The bacterial ParE-like toxin domain-containing protein poses a problem of mixed chemistry. At this site, helices carrying aromatic and aliphatic side chains lie beside a strand rich in basic residues, with acidic groups nearby. A binder has to cover the nonpolar surface without stranding charges away from water.

Target sequence: MKIRRSASFFKDYKNLPAQIQIRADKQLLSLVENPKHPSLRIKKLRGTDIFEIRVTQGYRLTFKIEKEFLILRRIGTHDLLKQEGRR

Starting nanobody (VHH): EVQLVESGGGVVQPGGSLRLSCAASGFTFSSYSFSWVRQAPGKGPEWVSSISRDGSATLYADSVKGRFTISRDNSKNTLYLQMNSLRPEDTALYYCARDRIGDEPESELVSSQGTLVTVSS

Structure prediction before any mutation:
């Protein structure tokens, strides 16, 4: 499974503290190698094809799956990402 | 062409130390964060440690905090893991992995084949 990141994701990611960045990197490694790991807390956002995983208690990451790619959409605080998929 | 090659494994007594190295080639090393992962016989992969692109941020699994130190030298394209106060439960195949969020918009997992660390009396 390959990863593709959107421009929005990259901008979100670059603005994060380095500690949050490497936690996101670790979670993405886990998503591919052990998608059942309980720390991921993967869920599908209701009414969408968008998935969410936990990065930290306060940070989440959203993605969708298209063919052979994980398309990384946004990363940020849990409250900011509540708007993901409301379209 | 993209390669990660690790070295420094071996047999050591409990309480001993080893330093693992992971040499990178075929890509811009400084554009990526890296992880060390280990796999004990008959078990699944266990994440050990991660380090940011410039080395300013590190993470450790609880089982290794205070004993292991991850570092990198971007001028030498090399990742390191200093392992101190080794215990029998640290026995595993250790490998390094390049993270998937670099400067390129698409990436795939790149990891080394692994080096065996055996901790026994």
């Amino acid at each position: 499974m390959k990863i593709r990141r959107s421009a929005s994701f990259f901008k979100d990611y670059k603005n994060l503290p380095a500690q949050i960045q490497i936690r996101a990197d670790k979670q993405l490694l886990s998503l591919v190698e052990n998608p059942k790991h309980p720390s991921l807390r993967i869920k599908k956002l209701r009414g969408t094809d968008i998935f969410e995983i936990r990065v930290t208690q306060g940070y989440r990451l959203t993605f969708k799956i298209e063919k052979e790619f994980l398309i990384l959409r946004r990363i940020g605080t849990h409250d900011l990402l509540k708007q993901e998929g409301r379209r | 062409e993209v390669q990660l090659v690790e070295s420094g494994g071996g047999v050591v007594q409990p309480g001993g130390s080893l330093r693992l190295s992971c040499a990178a080639s075929g890509f811009t090393f400084s554009s990526y964060s890296f992880s060390w992962v280990r796999q004990a016989p008959g078990k699944g992969p266990e994440w050990v440690s991660s380090i940011s692109r410039d080395g300013s941020a590190t993470l450790y699994a609880d089982s290794v905090k205070g004993r292991f130190t991850i570092s990198r030298d971007n001028s030498k394209n090399t990742l390191y893991l200093q392992m101190n106060s080794l215990r029998p439960e640290d026995t595993a195949l250790y490998y390094c992995a390049r993270d998937r969020i670099g400067d390129e918009p698409e990436s795939e997992l790149v990891s080394s084949q692994g080096t065996l660390v055996t901790v026994s009396s």

All structures and binding outcomes here are computed, and none is measured. Residues are numbered sequentially along each chain, not by an antibody scheme.

## Candidate 1: positions 50, 53, 58 and 108

Our model suggests that Ser50Glu, Arg53Met, Thr58Lys and Glu108Asp together greatly hinder recognition of the target. No reliable pose emerges. In the starting design, Ser50 grazes target Ile22 and Lys26, and Thr58 makes a backbone hydrogen bond to target Gln19. A larger, charged residue at 50 may be hard to bury, but no substitution is isolated.

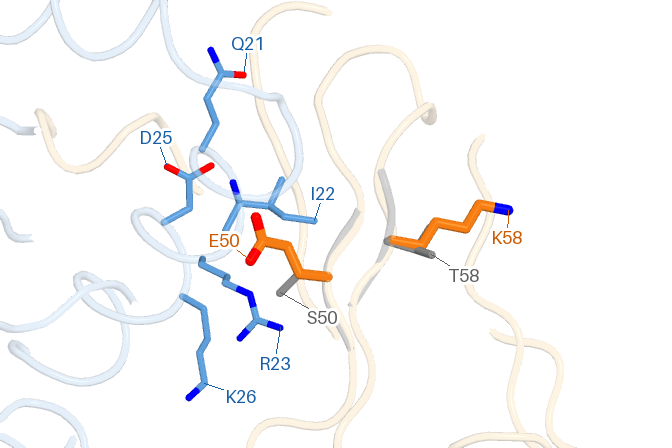
Ser50Glu and Thr58Lys laid onto the earlier pose near target Ile22 and Lys26, with old side chains gray, new ones orange and target residues blue. The close-ups each come from a single predicted structure, whose polar contacts are dashed; only those that persist from model to model count as bonds in the text.

## Candidate 2: position 33

The predicted effect of Ser33Thr on binding is neutral. Threonine keeps the hydrogen bond to target Asp25 and adds packing against Ile22 and Asp25. Its extra methyl group fits without evident benefit, so the starting design stays.

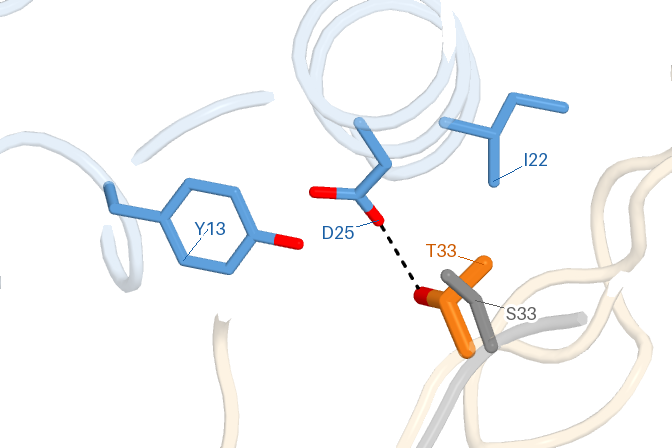
Ser33Thr beside target Tyr13, Ile22 and Asp25.

## Candidate 3: position 57

With Ala57Tyr, the nanobody is expected to be a much looser partner. Alanine rests against target Ala18 and Gln19, whereas the variant cannot be placed with confidence. There may be too little room for an aromatic ring.

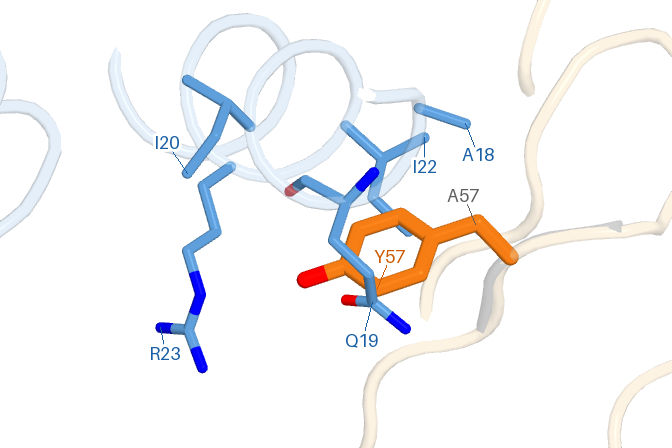
Ala57Tyr laid onto the earlier pose near target Ala18 and Gln19.

## Candidate 4: positions 57, 101, 104 and 105

Set against the best design so far, the variant with Ala57Ser, Ile101Leu, Glu104Asp and Pro105Asp shows far inferior predicted binding. Its pose is uncertain. Originally, Ile101 sits among target Phe9, Tyr13, Leu28 and Leu72, while Pro105 pairs backbone to backbone with target Arg5. Changing both may unsettle the binder's long CDR3 loop, though the other substitutions could contribute.

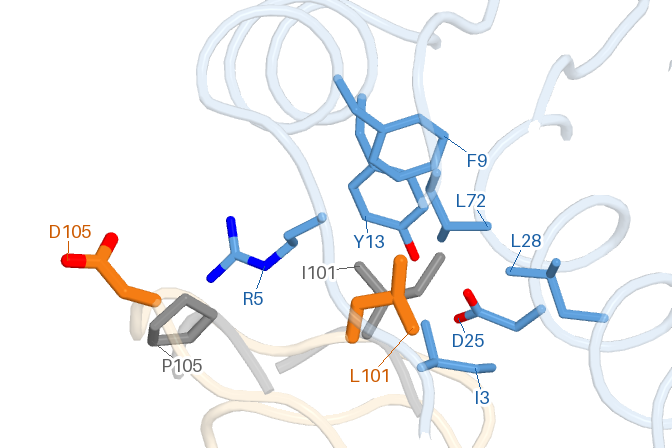
Ile101Leu and Pro105Asp with target Arg5, Phe9, Tyr13 and Leu28.

## Candidate 5: position 109

As for Leu109Met, it is predicted to bind about as well as the starting design. Leucine only brushes target Leu29 and Glu33. Methionine packs against Glu33, apparently to little effect, and is not kept.

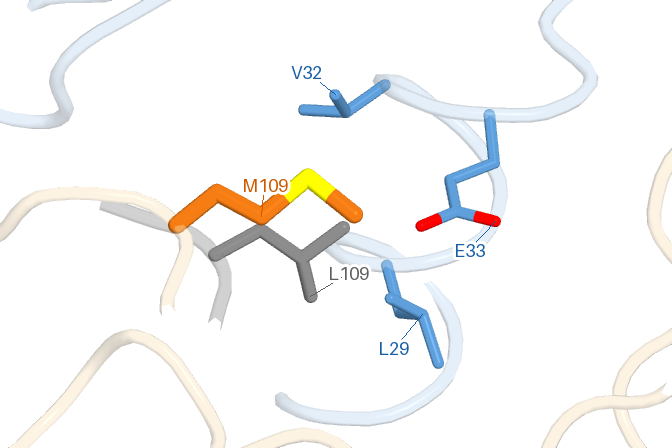
Leu109Met near target Leu29, Val32 and Glu33.

## Candidate 6: positions 33, 99, 103 and 108

The model suggests that combining Ser33Thr, Asp99Arg, Asp103Glu and Glu108Arg enhances recognition. Asp99 holds a negative charge close to target Asp25; arginine removes that likely repulsion and lies against target Ile3 and Leu28. Glu103 keeps the backbone hydrogen bond to target Arg5 and reaches Phe10, while Thr33 still bonds to target Asp25.

There are losses too, including position 108's contact with target Lys2 and the salt bridge from Glu106 to target Arg4. Charge relief is a plausible but unisolated cause of the gain. All four substitutions carry forward into the best design so far.

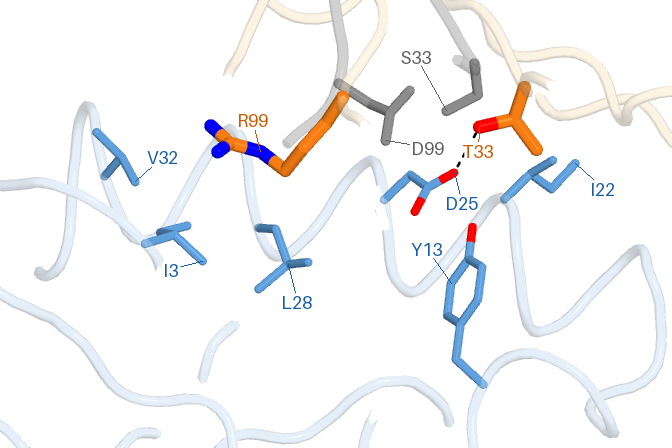
Asp99Arg and Ser33Thr with target Ile3, Ile22, Asp25 and Leu28.

## Candidate 7: positions 35, 53, 59 and 99

The computed effect of Ser35Arg, Arg53Lys, Leu59Arg and Arg99Gly on binding is strongly negative. No dependable complex is found. Leu59 normally lies against target Ile22 and Arg23, where arginine would meet a like charge, and glycine gives up the side chain at 99. Either could contribute.

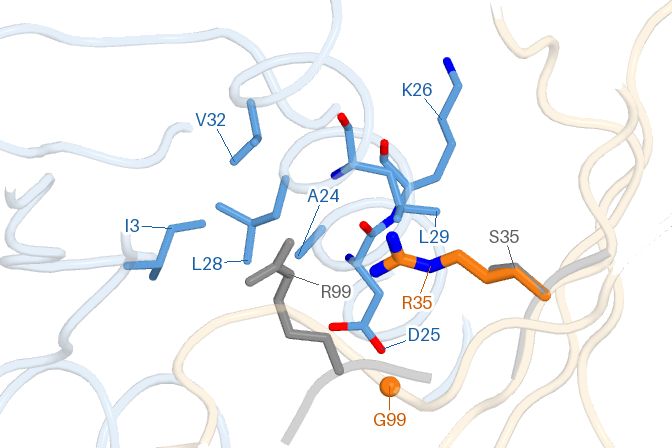
Ser35Arg and Arg99Gly laid onto the earlier pose near target Ile3, Leu28 and Leu29.

## Candidate 8: position 53

Introducing Arg53Ser is predicted to give the target a much looser partner. Arginine hydrogen-bonds to target Gln21, whereas serine holds no lasting contact, presumably for lack of reach. Binder Ile101 also loses target Tyr13, and Ser107 stops packing against target Ile3, suggesting that Arg53 helps seat the wider interface.

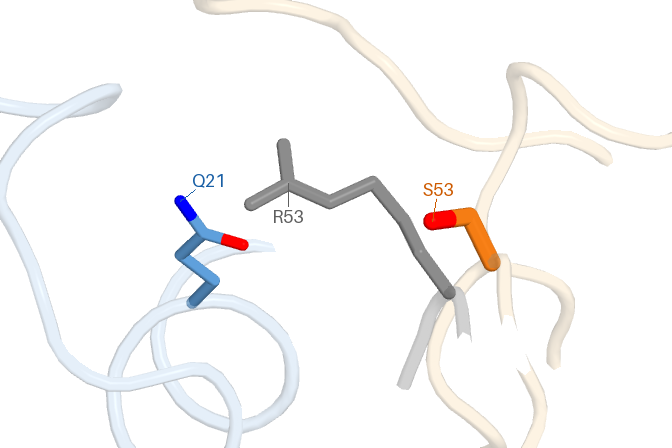
Arg53Ser beside target Gln21.

## Candidate 9: positions 33, 57, 102 and 106

Compared with the best design so far, the Thr33Ile, Ala57Arg, Gly102Ala and Glu106Asp variant has far poorer modelled binding. It lacks a trustworthy pose. Isoleucine has no hydroxyl for target Asp25, arginine may crowd target Ala18 and Gln19, and alanine could restrict the backbone where Gly102 bonds to target Arg5. These possibilities cannot be separated.

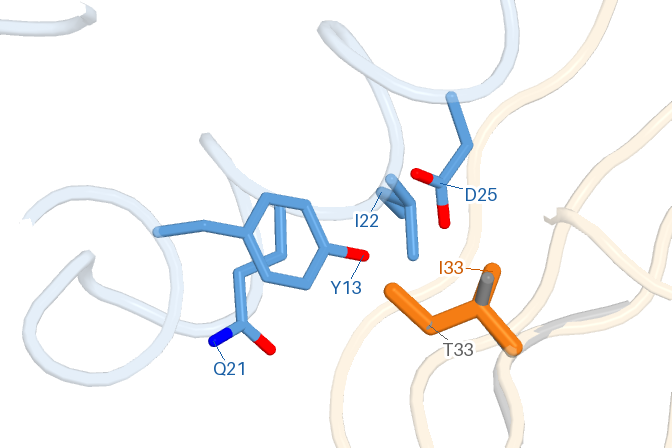
Thr33Ile laid onto the earlier pose near target Ile22 and Asp25.

## Candidate 10: position 51

With Ile51Phe, the nanobody is predicted to bind far more loosely. Isoleucine scarcely meets target Ile22, so contacts do not explain why the variant has no convincing pose. The ring may disturb the nanobody's own packing.

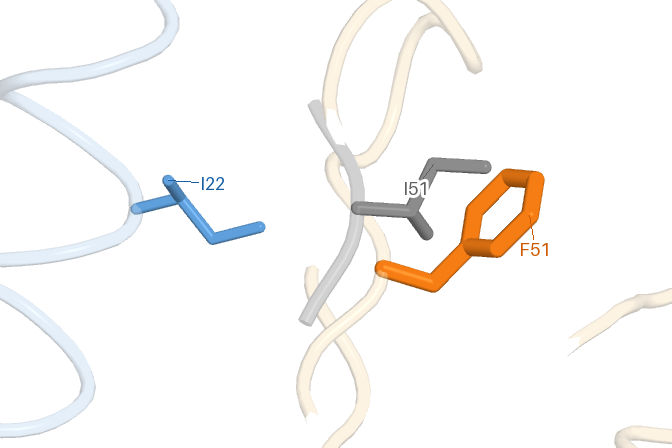
Ile51Phe near target Ile22.

## Candidate 11: position 101

Our model suggests that Ile101Met hinders recognition. Isoleucine contacts target Phe9 and Tyr13; methionine keeps Tyr13 but trades Phe9 for Leu28. Binder Glu103 also loses its backbone bond to target Arg5. A branched, less flexible side chain may hold this loop better.

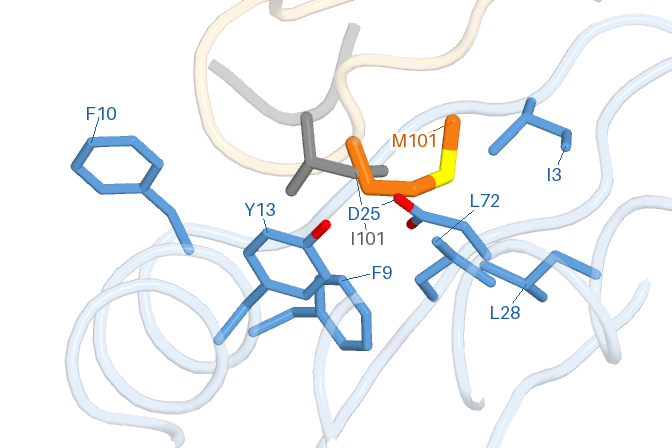
Ile101Met among target Phe9, Tyr13 and Leu28.

## Candidate 12: position 56

The effect of Ser56Tyr on predicted binding is negative. Serine just skims target Ala18 and tyrosine finds no stable partner, so the contacts leave the decline unexplained.

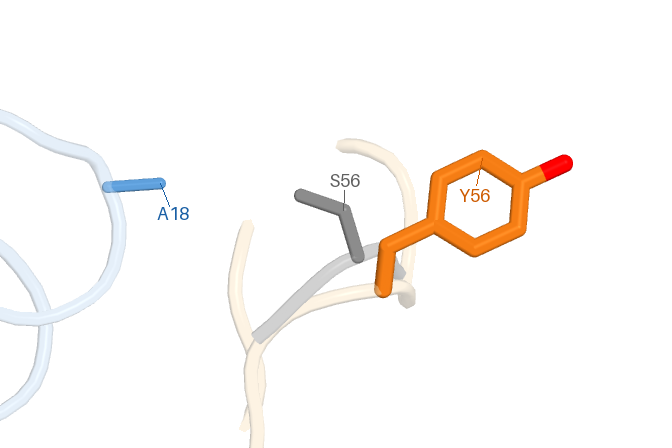
Ser56Tyr near target Ala18.

## Candidate 13: positions 57, 99, 101 and 103

If Ala57Asn, Arg99Leu, Ile101Tyr and Glu103Met are built in, a looser partner is expected. Asn57 keeps target Gln19 but loses Ala18, and Leu99 sets a nonpolar group against target Asp25. Tyr101 loses target Phe9, while Met103 gives up both target Phe10 and the bond to Arg5. The cost may be spread across these changes.

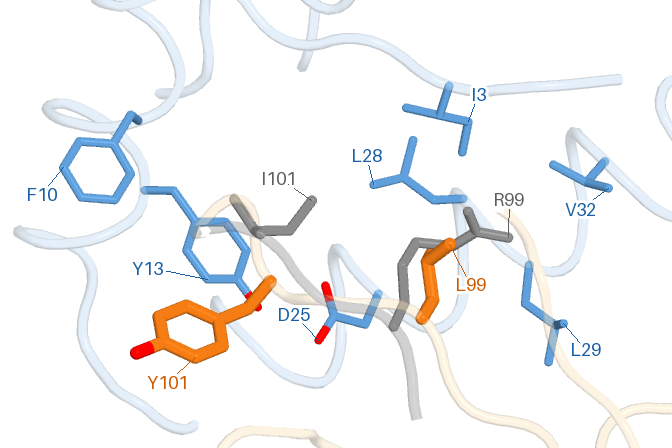
Ile101Tyr and Arg99Leu with target Tyr13, Asp25 and Leu28.

## Candidate 14: position 103

Against the best design so far, Glu103Asp gives inferior computed binding. Aspartate retains the backbone bond to target Arg5 but no longer meets Phe10. Binder Ile101 exchanges target Tyr13 for Leu28, and Gly102 loses its own bond to target Arg5. Because the charge is unchanged, this reversion suggests that glutamate's extra methylene contributes to the gain in candidate 6.

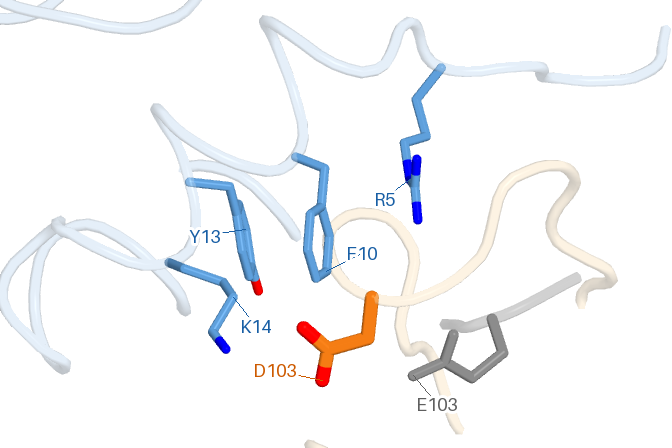
Glu103Asp near target Arg5 and Phe10, with the old binder laid onto the new pose.

## Candidate 15: position 100

As for Arg100Leu, it is predicted to bind the target more tightly. Arginine makes no persistent contact in the best design so far, whereas leucine settles against target Ile3, Leu28 and Val32. This aliphatic patch probably suits a compact hydrophobe better than a charged group that is costly to strip of water.

Binder Tyr95 also gains a hydrogen bond and packing with target Glu33, and Ala97 meets target Leu29. Some contacts lapse, including Ala57 with target Ala18 and Glu103 with target Phe10. Leu100 is carried forward.

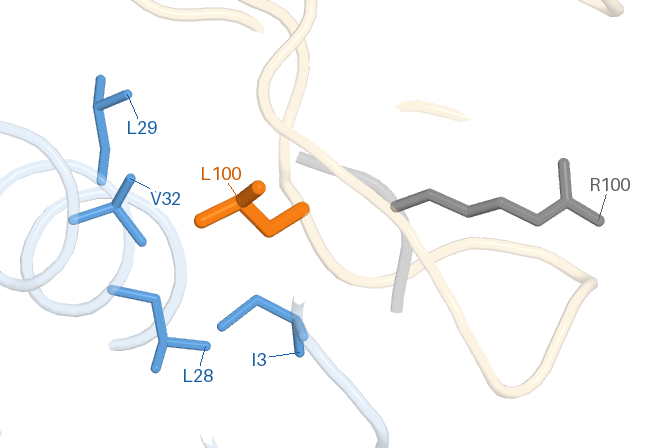
Arg100Leu among target Ile3, Leu28 and Val32, with the old binder laid onto the new pose.

## Candidate 16: positions 52, 59, 102 and 104

The model suggests that Ser52Ile, Leu59Met, Gly102Ser and Glu104Ile severely hinder recognition. The variant has no well-defined placement. Ser52 and Glu104 have only marginal contacts beforehand, but Leu59 covers target Ile22 and Arg23, and Gly102 bonds to target Arg5. Losing glycine's backbone freedom is again a possible cause, and again not isolated.

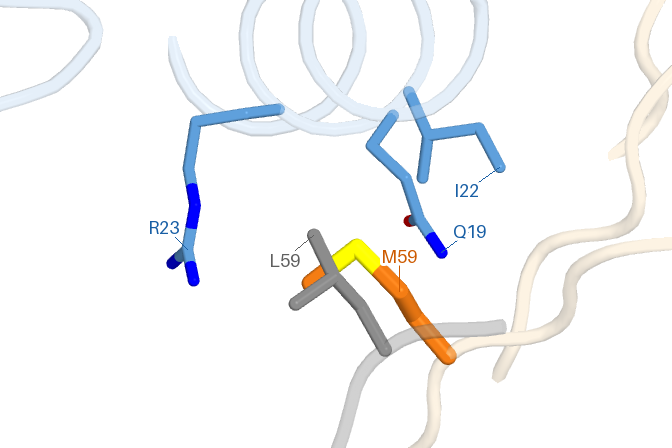
Leu59Met near target Gln19, Ile22 and Arg23.

## Candidate 17: positions 53, 99, 101 and 105

The modelled effect of Arg53Gln, Arg99Asp, Ile101Leu and Pro105Glu on binding is negative. In the best design so far, Arg99 hydrogen-bonds to target Tyr13; aspartate loses this and restores the like charge beside target Asp25. Leu101 keeps target Phe9, Tyr13 and Leu28 but misses Phe10, and Gln53 loses a faint contact with target Gln21. Glu105 preserves the backbone pairing with target Arg5, so that bond does not require proline. None of these substitutions is kept.

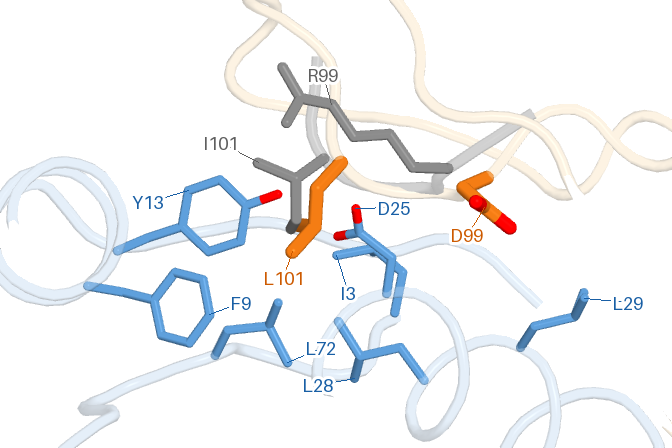
Ile101Leu and Arg99Asp with target Phe9, Tyr13, Asp25 and Leu28.

## What the predictions favor

The best design overall is candidate 15, carrying Ser33Thr, Asp99Arg, Arg100Leu, Asp103Glu and Glu108Arg. It is predicted to bind far better than the start, with a confidently modelled interface.

Final sequence: EVQLVESGGGVVQPGGSLRLSCAASGFTFSSYTFSWVRQAPGKGPEWVSSISRDGSATLYADSVKGRFTISRDNSKNTLYLQMNSLRPEDTALYYCARRLIGEEPESRLVSSQGTLVTVSS

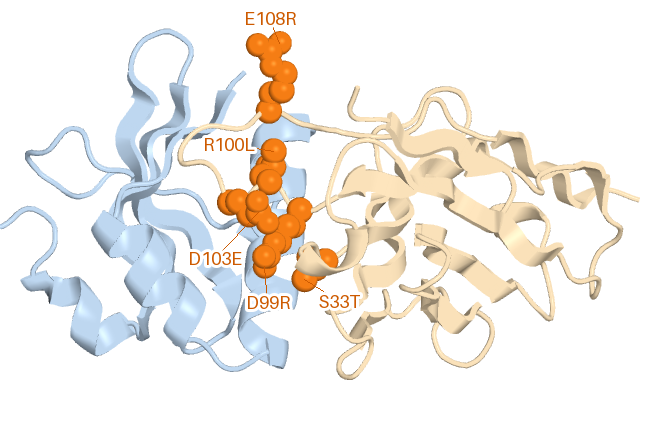
The whole final complex, with the target pale blue, the binder pale orange and side chains that differ from the start as orange spheres.

The predictions favor a hydrophobic center in CDR3: leucine at 100 for target Ile3, Leu28 and Val32, and isoleucine at 101 for target Phe9, Phe10, Tyr13 and Leu28. Near target Asp25, they favor serine or threonine at 33 and arginine over aspartate at 99, although 99 never changes alone. Arginine beats serine at 53, and glutamate beats aspartate at 103.

Binder Gly102, Glu103, Pro105 and Ser107 hold the target strand through backbone hydrogen bonds, and Glu106 forms a salt bridge with target Arg4. Binder Trp47, Leu59, Tyr95 and Ala97 cover the helix. Arg108 sits near the like charge of target Lys2 and has no demonstrated benefit of its own.

The predictions argue against aromatic residues at 51, 56 and 57, and against methionine at 101. Less certainly, since the evidence comes from combined substitutions, they also disfavor an acid at 99 and replacing Leu59 or Gly102.